Scientist: An exposed tryptophan, in a loop next to a tyrosine, stands out at this site on a WYL domain-containing protein from Secundilactobacillus. The binder is an antibody Fv, numbered sequentially along VH and VL.

Target: MLPGGKKINYKFRYWAYPQTALDKLPNSRVTHTYPDGSVDIEGADLGAQGALLWVLSQGKNLKVIRPQSLVDLVKANLKATLAFYEDDAE

Starting design: VH: QVQLQQPGAELVKPGASVKLSCKASGYTFTIYLMNWVKQRPGQGLEWIGNILSLNGVTNYNERFKSKATLTVDTSSSTAYMQLSSLTSDDSAVYYCARGKGSGVPFAYWGQGTLVTVSA VL: EIVMTQAAPSVPVTPGESVSISCRSSKSLLDERGNTLLYWFLQRPGQSPQLLIYRVSNRLSGVPDRFSGSGSGTAFTLRISRVEAEDVGVYYCLQLLDSPATFGAGTKLELK

Computed backbone of the complex, before any changes:
């Protein structure tokens, strides 16, 4: 059950410079601006696996708003990654 | 160095419109959101809205949505605010302001344009 | 809409004294990233506002270290130690958590 070549339509909230995300995400657009200087970025036909890798690289500068399938992949990856380091505390 | 140049004053009649400019220099215009702020004489500050210079996406304070229209011209690195159907309540200083990197909004301000609406 | 309250409209001060200016918000200003989106500005007579403090306690480059910010949740304080004549003006707090961005009504610092 590998989510390899599936394409997604997405919405992110992005706190870094909008051009950084637009340069990485082909055919993406800013669709909303916030008072804190962050934006919403939307697009279509993004490969889910490539999206996951880039989203994880952004850390707290990016929140996936949709799709839920990408949210779930991000959560699962972060939980598994965190577990590597929590063994040191036990 | 970052500069935001605004004309000093505009004298206009009730019912007319005025288009205020904010000419940016010293940075890459398209990267940043531009904010607009109103200050009536002797009074506090009100946020009107912001606009992304890259593509013109706006967020308005609902209070100003029917009064103000924000636009950008990337070729001249200029942000604009048009005020319509002017009344004496629109007499104020109008500022443009820009952030400094991520998380430091309103770091740079224009000198403000005094709009005076009089018969 | 988040209401920002600066209870004191003015504060008289003697040069060399320390003063505190208070600001309260109608809800917590903590964002999803763990930042508290509260900002302090000074507007000197006849000038544009200038940013002093961002995200509660961070001084903008060039702001003297006699300015400090503190607070959390809904209650915030700007402290000015050893007030100087150039510190005269109106101090505003601003929240950027929710649209519309909203300023407090301002607190005027006046020399005695």
């Amino acid at each position: 059950m590998l989510p390899g070549g599936k394409k997604i339509n997405y919405k992110f909230r992005y706190w870094a410079y909008p051009q950084t995300a637009l340069d990485k995400l082909p055919n993406s657009r800013v669709t909303h601006t916030y008072p804190d200087g962050s934006v919403d970025i939307e697009g279509a036909d993004l490969g889910a696996q490539g999206a996951l890798l880039w989203v994880l690289s952004q850390g707290k500068n990016l929140k996936v708003i949709r799709p839920q399938s990408l949210v779930d992949l991000v959560k699962a990856n972060l939980k598994a990654t965190l577990a590597f380091y929590e063994d040191d505390a036990e | 160095q970052v500069q935001l140049q605004q004309p000093g004053a505009e004298l206009v009649k009730p019912g007319a419109s005025v288009k205020l400019s904010c000419k940016a220099s010293g940075y890459t215009f398209t990267i940043y959101l531009m904010n607009w702020v109103k200050q009536r004489p002797g009074q506090g500050l009100e946020w009107i809205g912001n606009i992304l210079s890259l593509n013109g996406v706006t967020n308005y304070n609902e209070r100003f949505k029917s009064k103000a229209t924000l636009t950008v011209d990337t070729s001249s690195s200029t942000a604009y605010m048009q005020l319509s159907s002017l009344t004496s309540d629109d007499s104020a200083v109008y500022y443009c302001a820009r952030g400094k990197g991520s998380g430091v909004p309103f770091a740079y301000w224009g000198q403000g344009t005094l709009v005076t609406v009089s018969a | 809409e988040i209401v920002m309250t600066q209870a004191a409209p003015s504060v008289p001060v003697t040069p060399g004294e320390s003063v505190s200016i208070s600001c309260r918000s109608s809800k917590s200003l903590l964002d999803e990233r763990g930042n508290t989106l509260l900002y302090w500005f000074l507007q000197r007579p006849g000038q544009s506002p200038q940013l002093l403090i961002y995200r509660v306690s961070n001084r903008l480059s060039g702001v003297p270290d006699r300015f400090s910010g503190s607070g959390s949740g809904t209650a915030f304080t700007l402290r000015i130690s050893r007030v100087e004549a150039e510190d005269v003006g109106v101090y505003y707090c601003l929240q950027l958590l929710d649209s519309p961005a909203t300023f407090g009504a301002g607190t005027k610092l006046e020399l005695k």

Colleague: That tryptophan is the target's W15. All the structures and outcomes here come from prediction, and real binding may differ. Each round is compared with the template, meaning the best design so far.

Scientist: What happens with VH Y32->L in CDR-H1 and VL L37->Y in CDR-L1?

Colleague: The pair is a far poorer predicted binder. VH L32 still rests against target Y17, and VL Y37 adds a hydrogen bond to target D36, while VL D31 loses its unfavorable closeness to that aspartate. Those changes look beneficial, so the contacts don't explain the result.

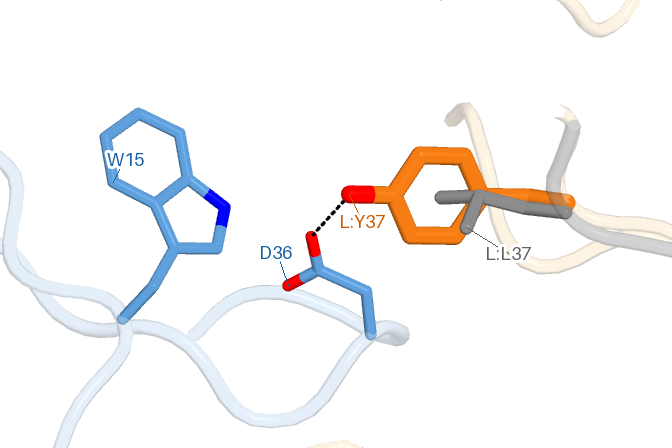
VL L37->Y near target W15 and D36, with the old side chain gray, the new one orange and target residues blue. The close-ups each come from a single predicted structure, whose polar contacts are dashed; only those that persist from model to model count as bonds in the text.

Scientist: And VH N50->G in CDR-H2, with VL L96->I in CDR-L3?

Colleague: That comes out behind in the prediction. VH N50 hydrogen-bonds to target T33 and the backbone of Y34, which glycine, having no side chain, cannot do. VL I96 touches target P35 and D36 as leucine does. The lost bonds are the likelier cause, though other VH contacts shift too and neither replacement is tested alone.

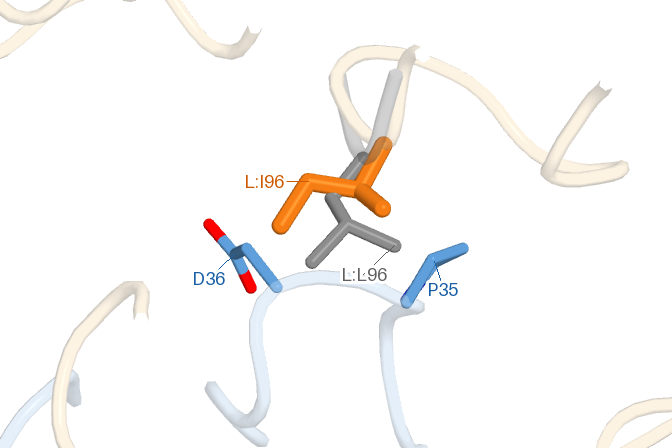
VL L96->I beside target P35 and D36.

Scientist: How about VL R33->K in CDR-L1 and VL D98->L in CDR-L3?

Colleague: The design is predicted to bind more weakly. Lysine keeps the contacts with target W15 and K60, but loses arginine's side-chain hydrogen bond to the K60 backbone. VL position 98 only grazes target P35 either way. Arginine's longer reach and flat, donor-rich tip may matter more here than positive charge alone.

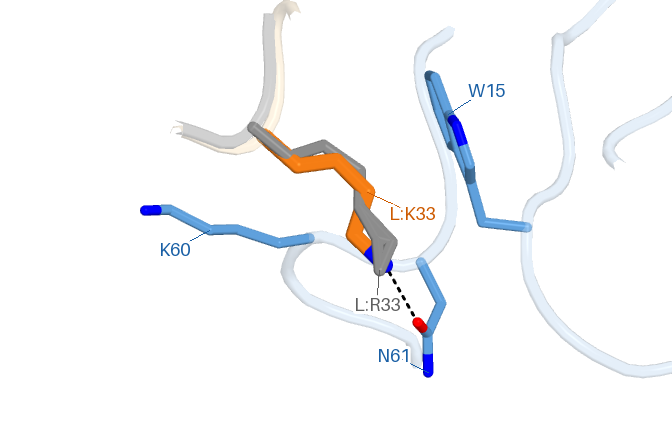
VL R33->K with target W15, K60 and N61.

Scientist: What does VH G101->Y do by itself, in CDR-H3?

Colleague: It is predicted to be harmless, with no gain either. Glycine and tyrosine both merely brush target Y17, so the added ring seems to find little to lie against.

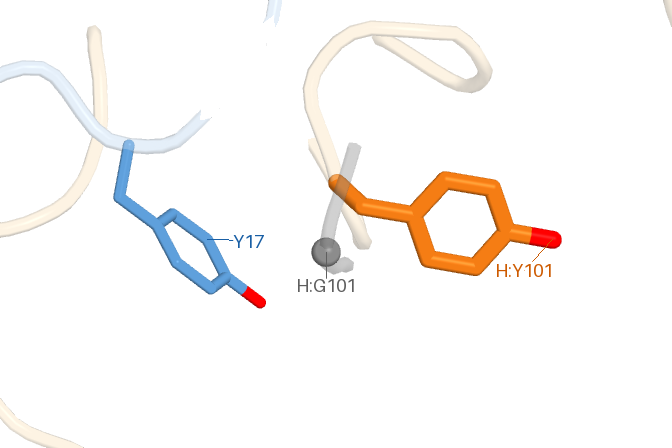
VH G101->Y near target Y17.

Scientist: And an aromatic in CDR-L3, VL L96->F?

Colleague: This one is predicted to be very harmful. Phenylalanine meets target P35 and D36 just as leucine does, but the backbone of VL R33 loses its hydrogen bond to target K60. The ring may be too bulky beside this target loop, disturbing the fit nearby.

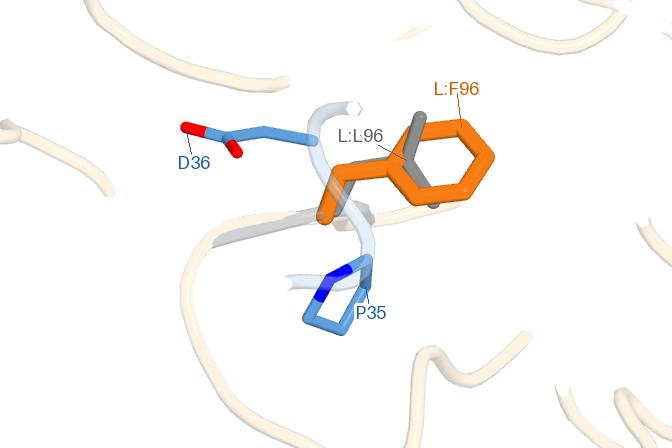
VL L96->F beside target P35 and D36.

Scientist: What about tyrosine there, VL L96->Y?

Colleague: It falls far behind in the prediction. Leucine sits against target P35 and D36, whereas with tyrosine the complex has no reliably predicted arrangement, so its contacts can't be read. Crowding by a ring is again plausible, but uncertain.

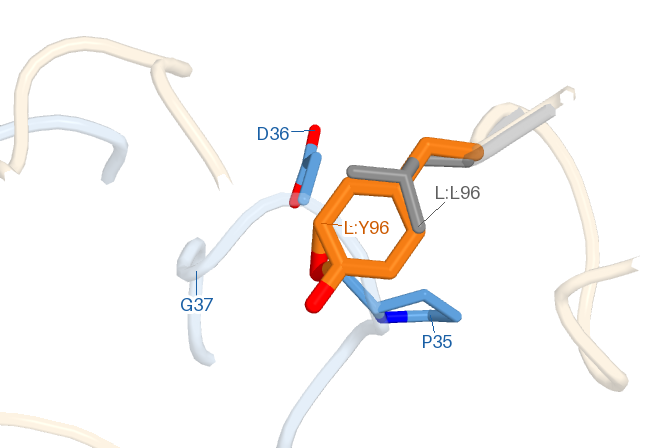
VL L96->Y with target P35, D36 and G37.

Scientist: Suppose we take VH L33->I in CDR-H1 with VL L97->V in CDR-L3.

Colleague: Predicted binding is about the same. Isoleucine covers target T33 and G37 as leucine does, and VL position 97 makes no consistent target contact in either form. VH S102 loses a hydrogen bond to the backbone of target W15, at no evident cost.

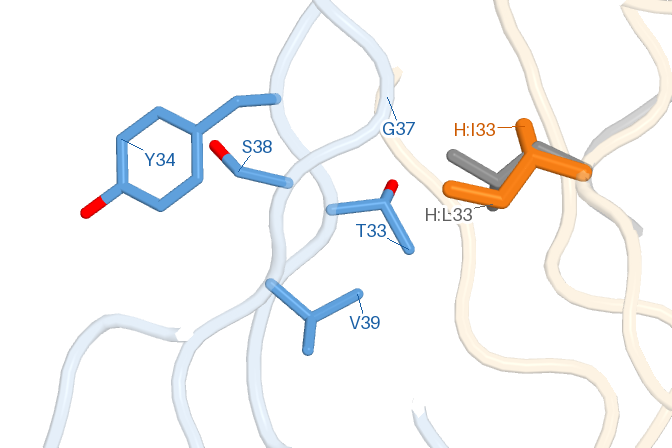
VH L33->I near target T33, Y34 and G37.

Scientist: How does VH L33->H fare with VL S99->I in CDR-L3?

Colleague: Together they are predicted to bind much more weakly. VH H33 still touches target T33 and G37, and VL I99 still touches target P35, so the contacts offer no explanation. A polar ring may suit the first spot badly, or a branched side chain may crowd the second.

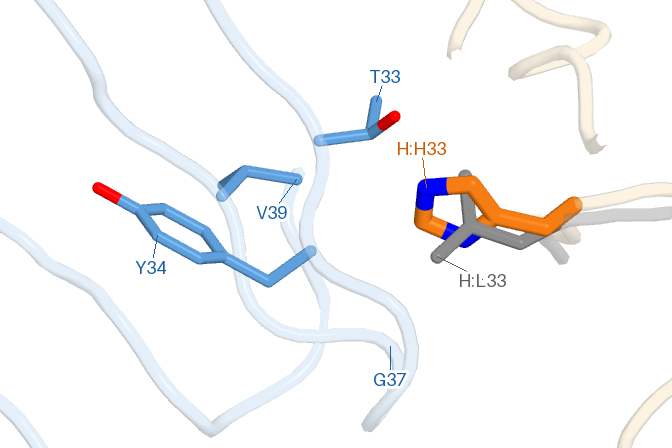
VH L33->H near target T33, Y34 and G37.

Scientist: And VH L52->F in CDR-H2, together with VH G101->E?

Colleague: That is a better predicted binder, and it becomes the template. Leucine reaches only target V30, while phenylalanine also reaches the helical residues P18 and L22, spanning a hydrophobic patch between helix and strand. VH E101 stays at the fringe of target Y17, and VH V57 loses touch with target T33. The wider nonpolar contact probably explains the gain, though the glutamate may contribute.

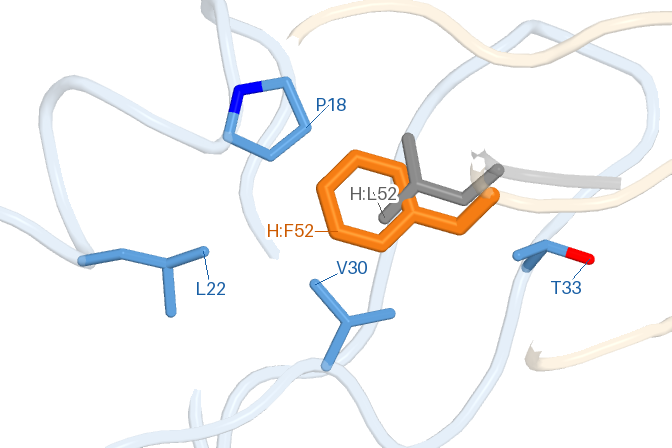
VH L52->F with target P18, L22 and V30.

Scientist: On that template, what do VH T30->G in CDR-H1 and VL A101->S in CDR-L3 do?

Colleague: They are predicted to be harmful, and are not kept. Glycine gives up threonine's faint contact with target Q19, VL position 101 skims target P35 before and after, and VH V57 slips off target V30. Such small changes give no clear reason, although glycine could make the loop more flexible.

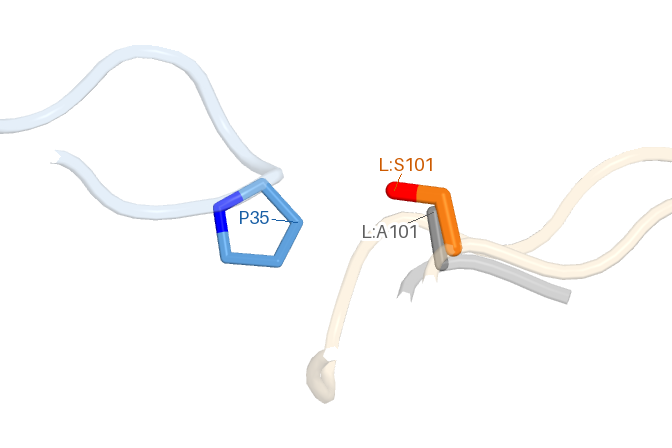
VL A101->S near target P35.

Scientist: What about VH L33->I alone?

Colleague: It comes out level in the prediction. The contacts with target T33 and G37 persist, although VH V57 no longer rests on target V30, nor VH N59 on target T33. Either aliphatic side chain appears to serve, and the template keeps leucine.

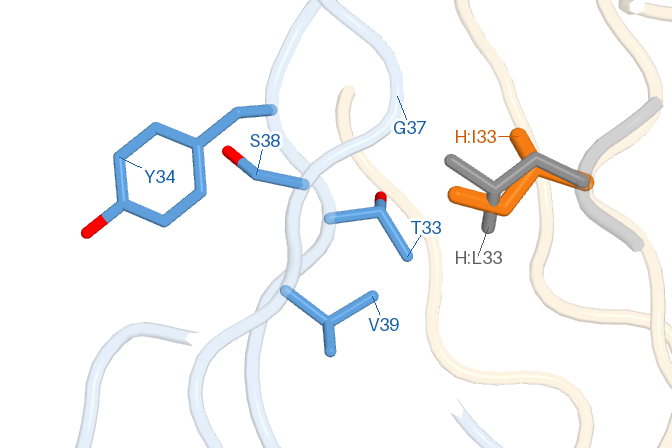
VH L33->I beside target T33, G37 and V39.

Scientist: Now VH I31->G in CDR-H1 with VL E32->I in CDR-L1?

Colleague: This design is predicted to bind more tightly, so both replacements enter the template. At VH position 31, contact with target Q19 gives way to a light touch on Y17 and P18. VL E32 forms salt bridges with target R13 and K63 and lies against W15, whereas isoleucine keeps only the W15 contact. Elsewhere, VL L37 regains contact with target D36, while VH V57 leaves target V30 and VH S102 loses its bond to target W15.

Exposed salt bridges often add little because water competes for the charges, and a nonpolar neighbor may suit the tryptophan better. Still, neither replacement can take the credit alone.

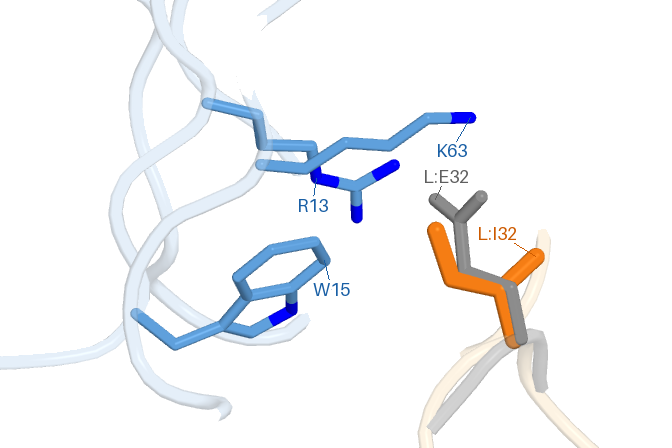
VL E32->I with target R13, W15 and K63.

Scientist: What follows from VH S102->P in CDR-H3?

Colleague: It is predicted to be helpful and is carried forward. Serine has no stable target contact in this template, while proline settles against target A16 and Y17. Proline rings often pair well with aromatic side chains, and the constrained backbone may also steady the loop.

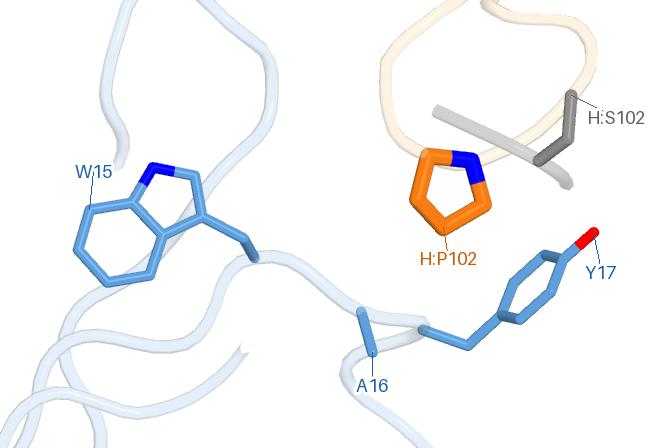
VH S102->P with target W15, A16 and Y17.

Scientist: And VL L96->Y combined with VL A101->P?

Colleague: The result is a much poorer predicted binder. Tyrosine keeps leucine's contacts with target P35 and D36 and adds a hydrogen bond to the P35 backbone. VL P101 meets that proline more fully than alanine does, and VH V57 regains target T33. These gains don't explain the outcome, but it agrees with the earlier rings at VL position 96, suggesting too much bulk.

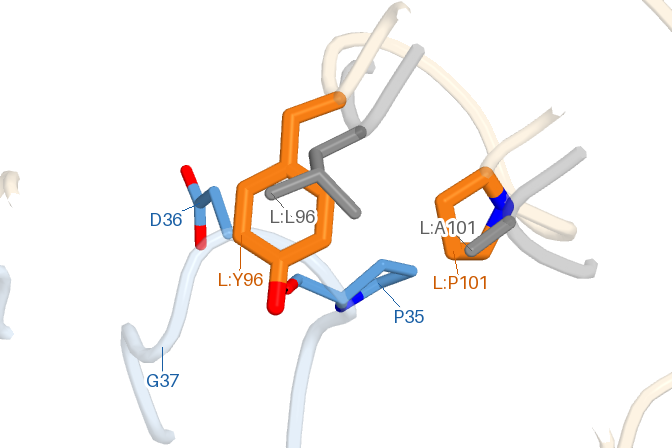
VL L96->Y and VL A101->P near target P35, D36 and G37.

Scientist: How does VH P102->F compare?

Colleague: It comes out behind in the prediction. Phenylalanine keeps the contact with target A16 but loses Y17, and it also frees the backbone that proline constrains. A compact shape seems to count for more here than hydrophobic size.

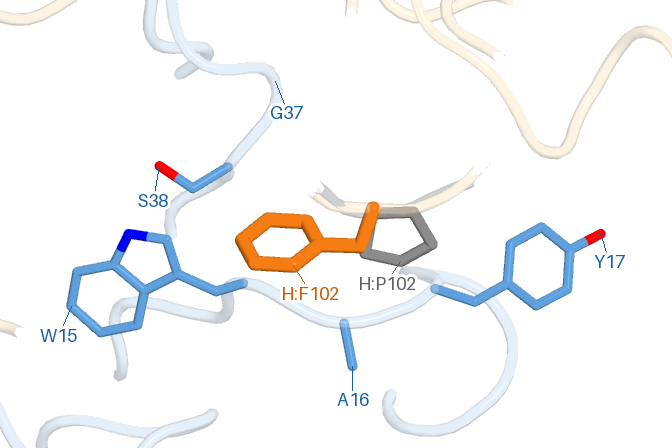
VH P102->F with target W15, A16 and Y17.

Scientist: What about VH L33->I with VL R33->Y?

Colleague: The pair is predicted to bind more weakly. Tyrosine retains the contacts with target W15 and K60, but loses the hydrogen bond that arginine makes to target N61 in this template. VH I33 covers the same residues as leucine, while VH N59 loses some contact with target T33. Since the isoleucine alone is neutral on an earlier template, losing the arginine is the probable cause.

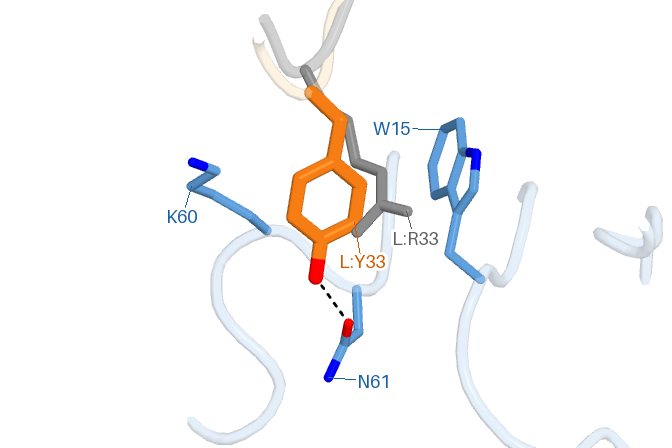
VL R33->Y with target W15, K60 and N61.

Scientist: And VH V57->I in CDR-H2?

Colleague: The prediction hardly moves, so valine stays. Both side chains lie along the target strand at T31 and H32, and the extra carbon reaches no new residue.

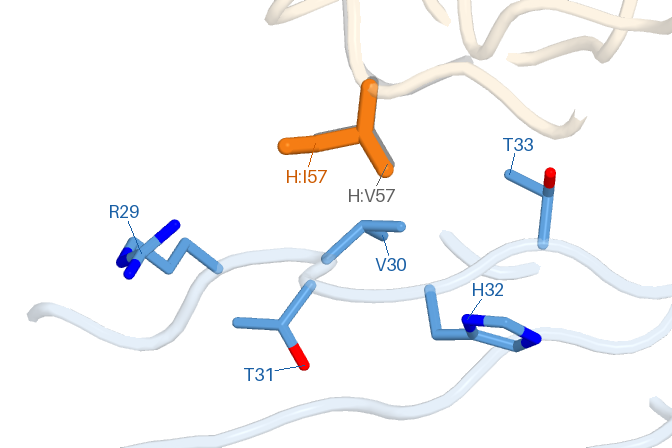
VH V57->I beside target T31 and H32.

Scientist: What of VL L96->T with VL D98->E?

Colleague: They are predicted to be harmless, without improving on the template. Threonine maintains the contacts with target P35 and D36, VL E98 remains peripheral to P35, and VH W47 now touches that proline too. In this pairing, a smaller and more polar side chain is tolerated where rings are not.

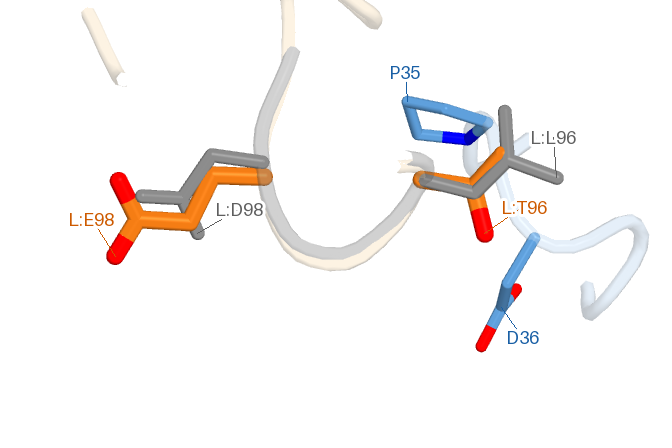
VL L96->T and VL D98->E near target P35 and D36.

Scientist: Which design is best overall?

Colleague: The template carrying VH I31->G, L52->F, G101->E and S102->P, plus VL E32->I. It is a far better predicted binder than the starting design, and its interface is modelled with confidence.

Final design: VH: QVQLQQPGAELVKPGASVKLSCKASGYTFTGYLMNWVKQRPGQGLEWIGNIFSLNGVTNYNERFKSKATLTVDTSSSTAYMQLSSLTSDDSAVYYCARGKEPGVPFAYWGQGTLVTVSA VL: EIVMTQAAPSVPVTPGESVSISCRSSKSLLDIRGNTLLYWFLQRPGQSPQLLIYRVSNRLSGVPDRFSGSGSGTAFTLRISRVEAEDVGVYYCLQLLDSPATFGAGTKLELK

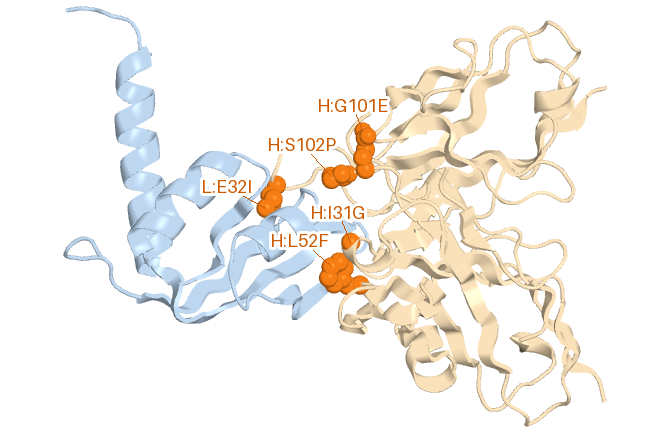
The whole final complex, with the target pale blue, the binder pale orange and side chains that differ from the start as orange spheres.

Scientist: So what does this target want from a binder?

Colleague: The predictions favor nonpolar side chains matched in shape to each patch. That means phenylalanine at VH 52 across target P18, L22 and V30, proline at VH 102 against target A16 and Y17, and leucine or isoleucine at VH 33 over target T33 and G37. Target W15 is met by VL I32 and R33, and the arginine also appears useful for hydrogen bonding to the target's K60 and N61 loop. Along the strand and the loop that follows it, VH N50 and N59 supply hydrogen bonds to target T33 and Y34. Beside target P35 and D36, VL 96 does best with a modest side chain such as leucine or threonine.

The predictions argue most clearly against aromatic rings at VL 96, and also against phenylalanine at VH 102. On the evidence of paired replacements, they discourage giving up VL R33 or VH N50, and the combinations of VH L32 with VL Y37 and VH H33 with VL I99. A new hydrogen bond does not guarantee tighter predicted binding, and the salt bridges to target R13 and K63 appear dispensable.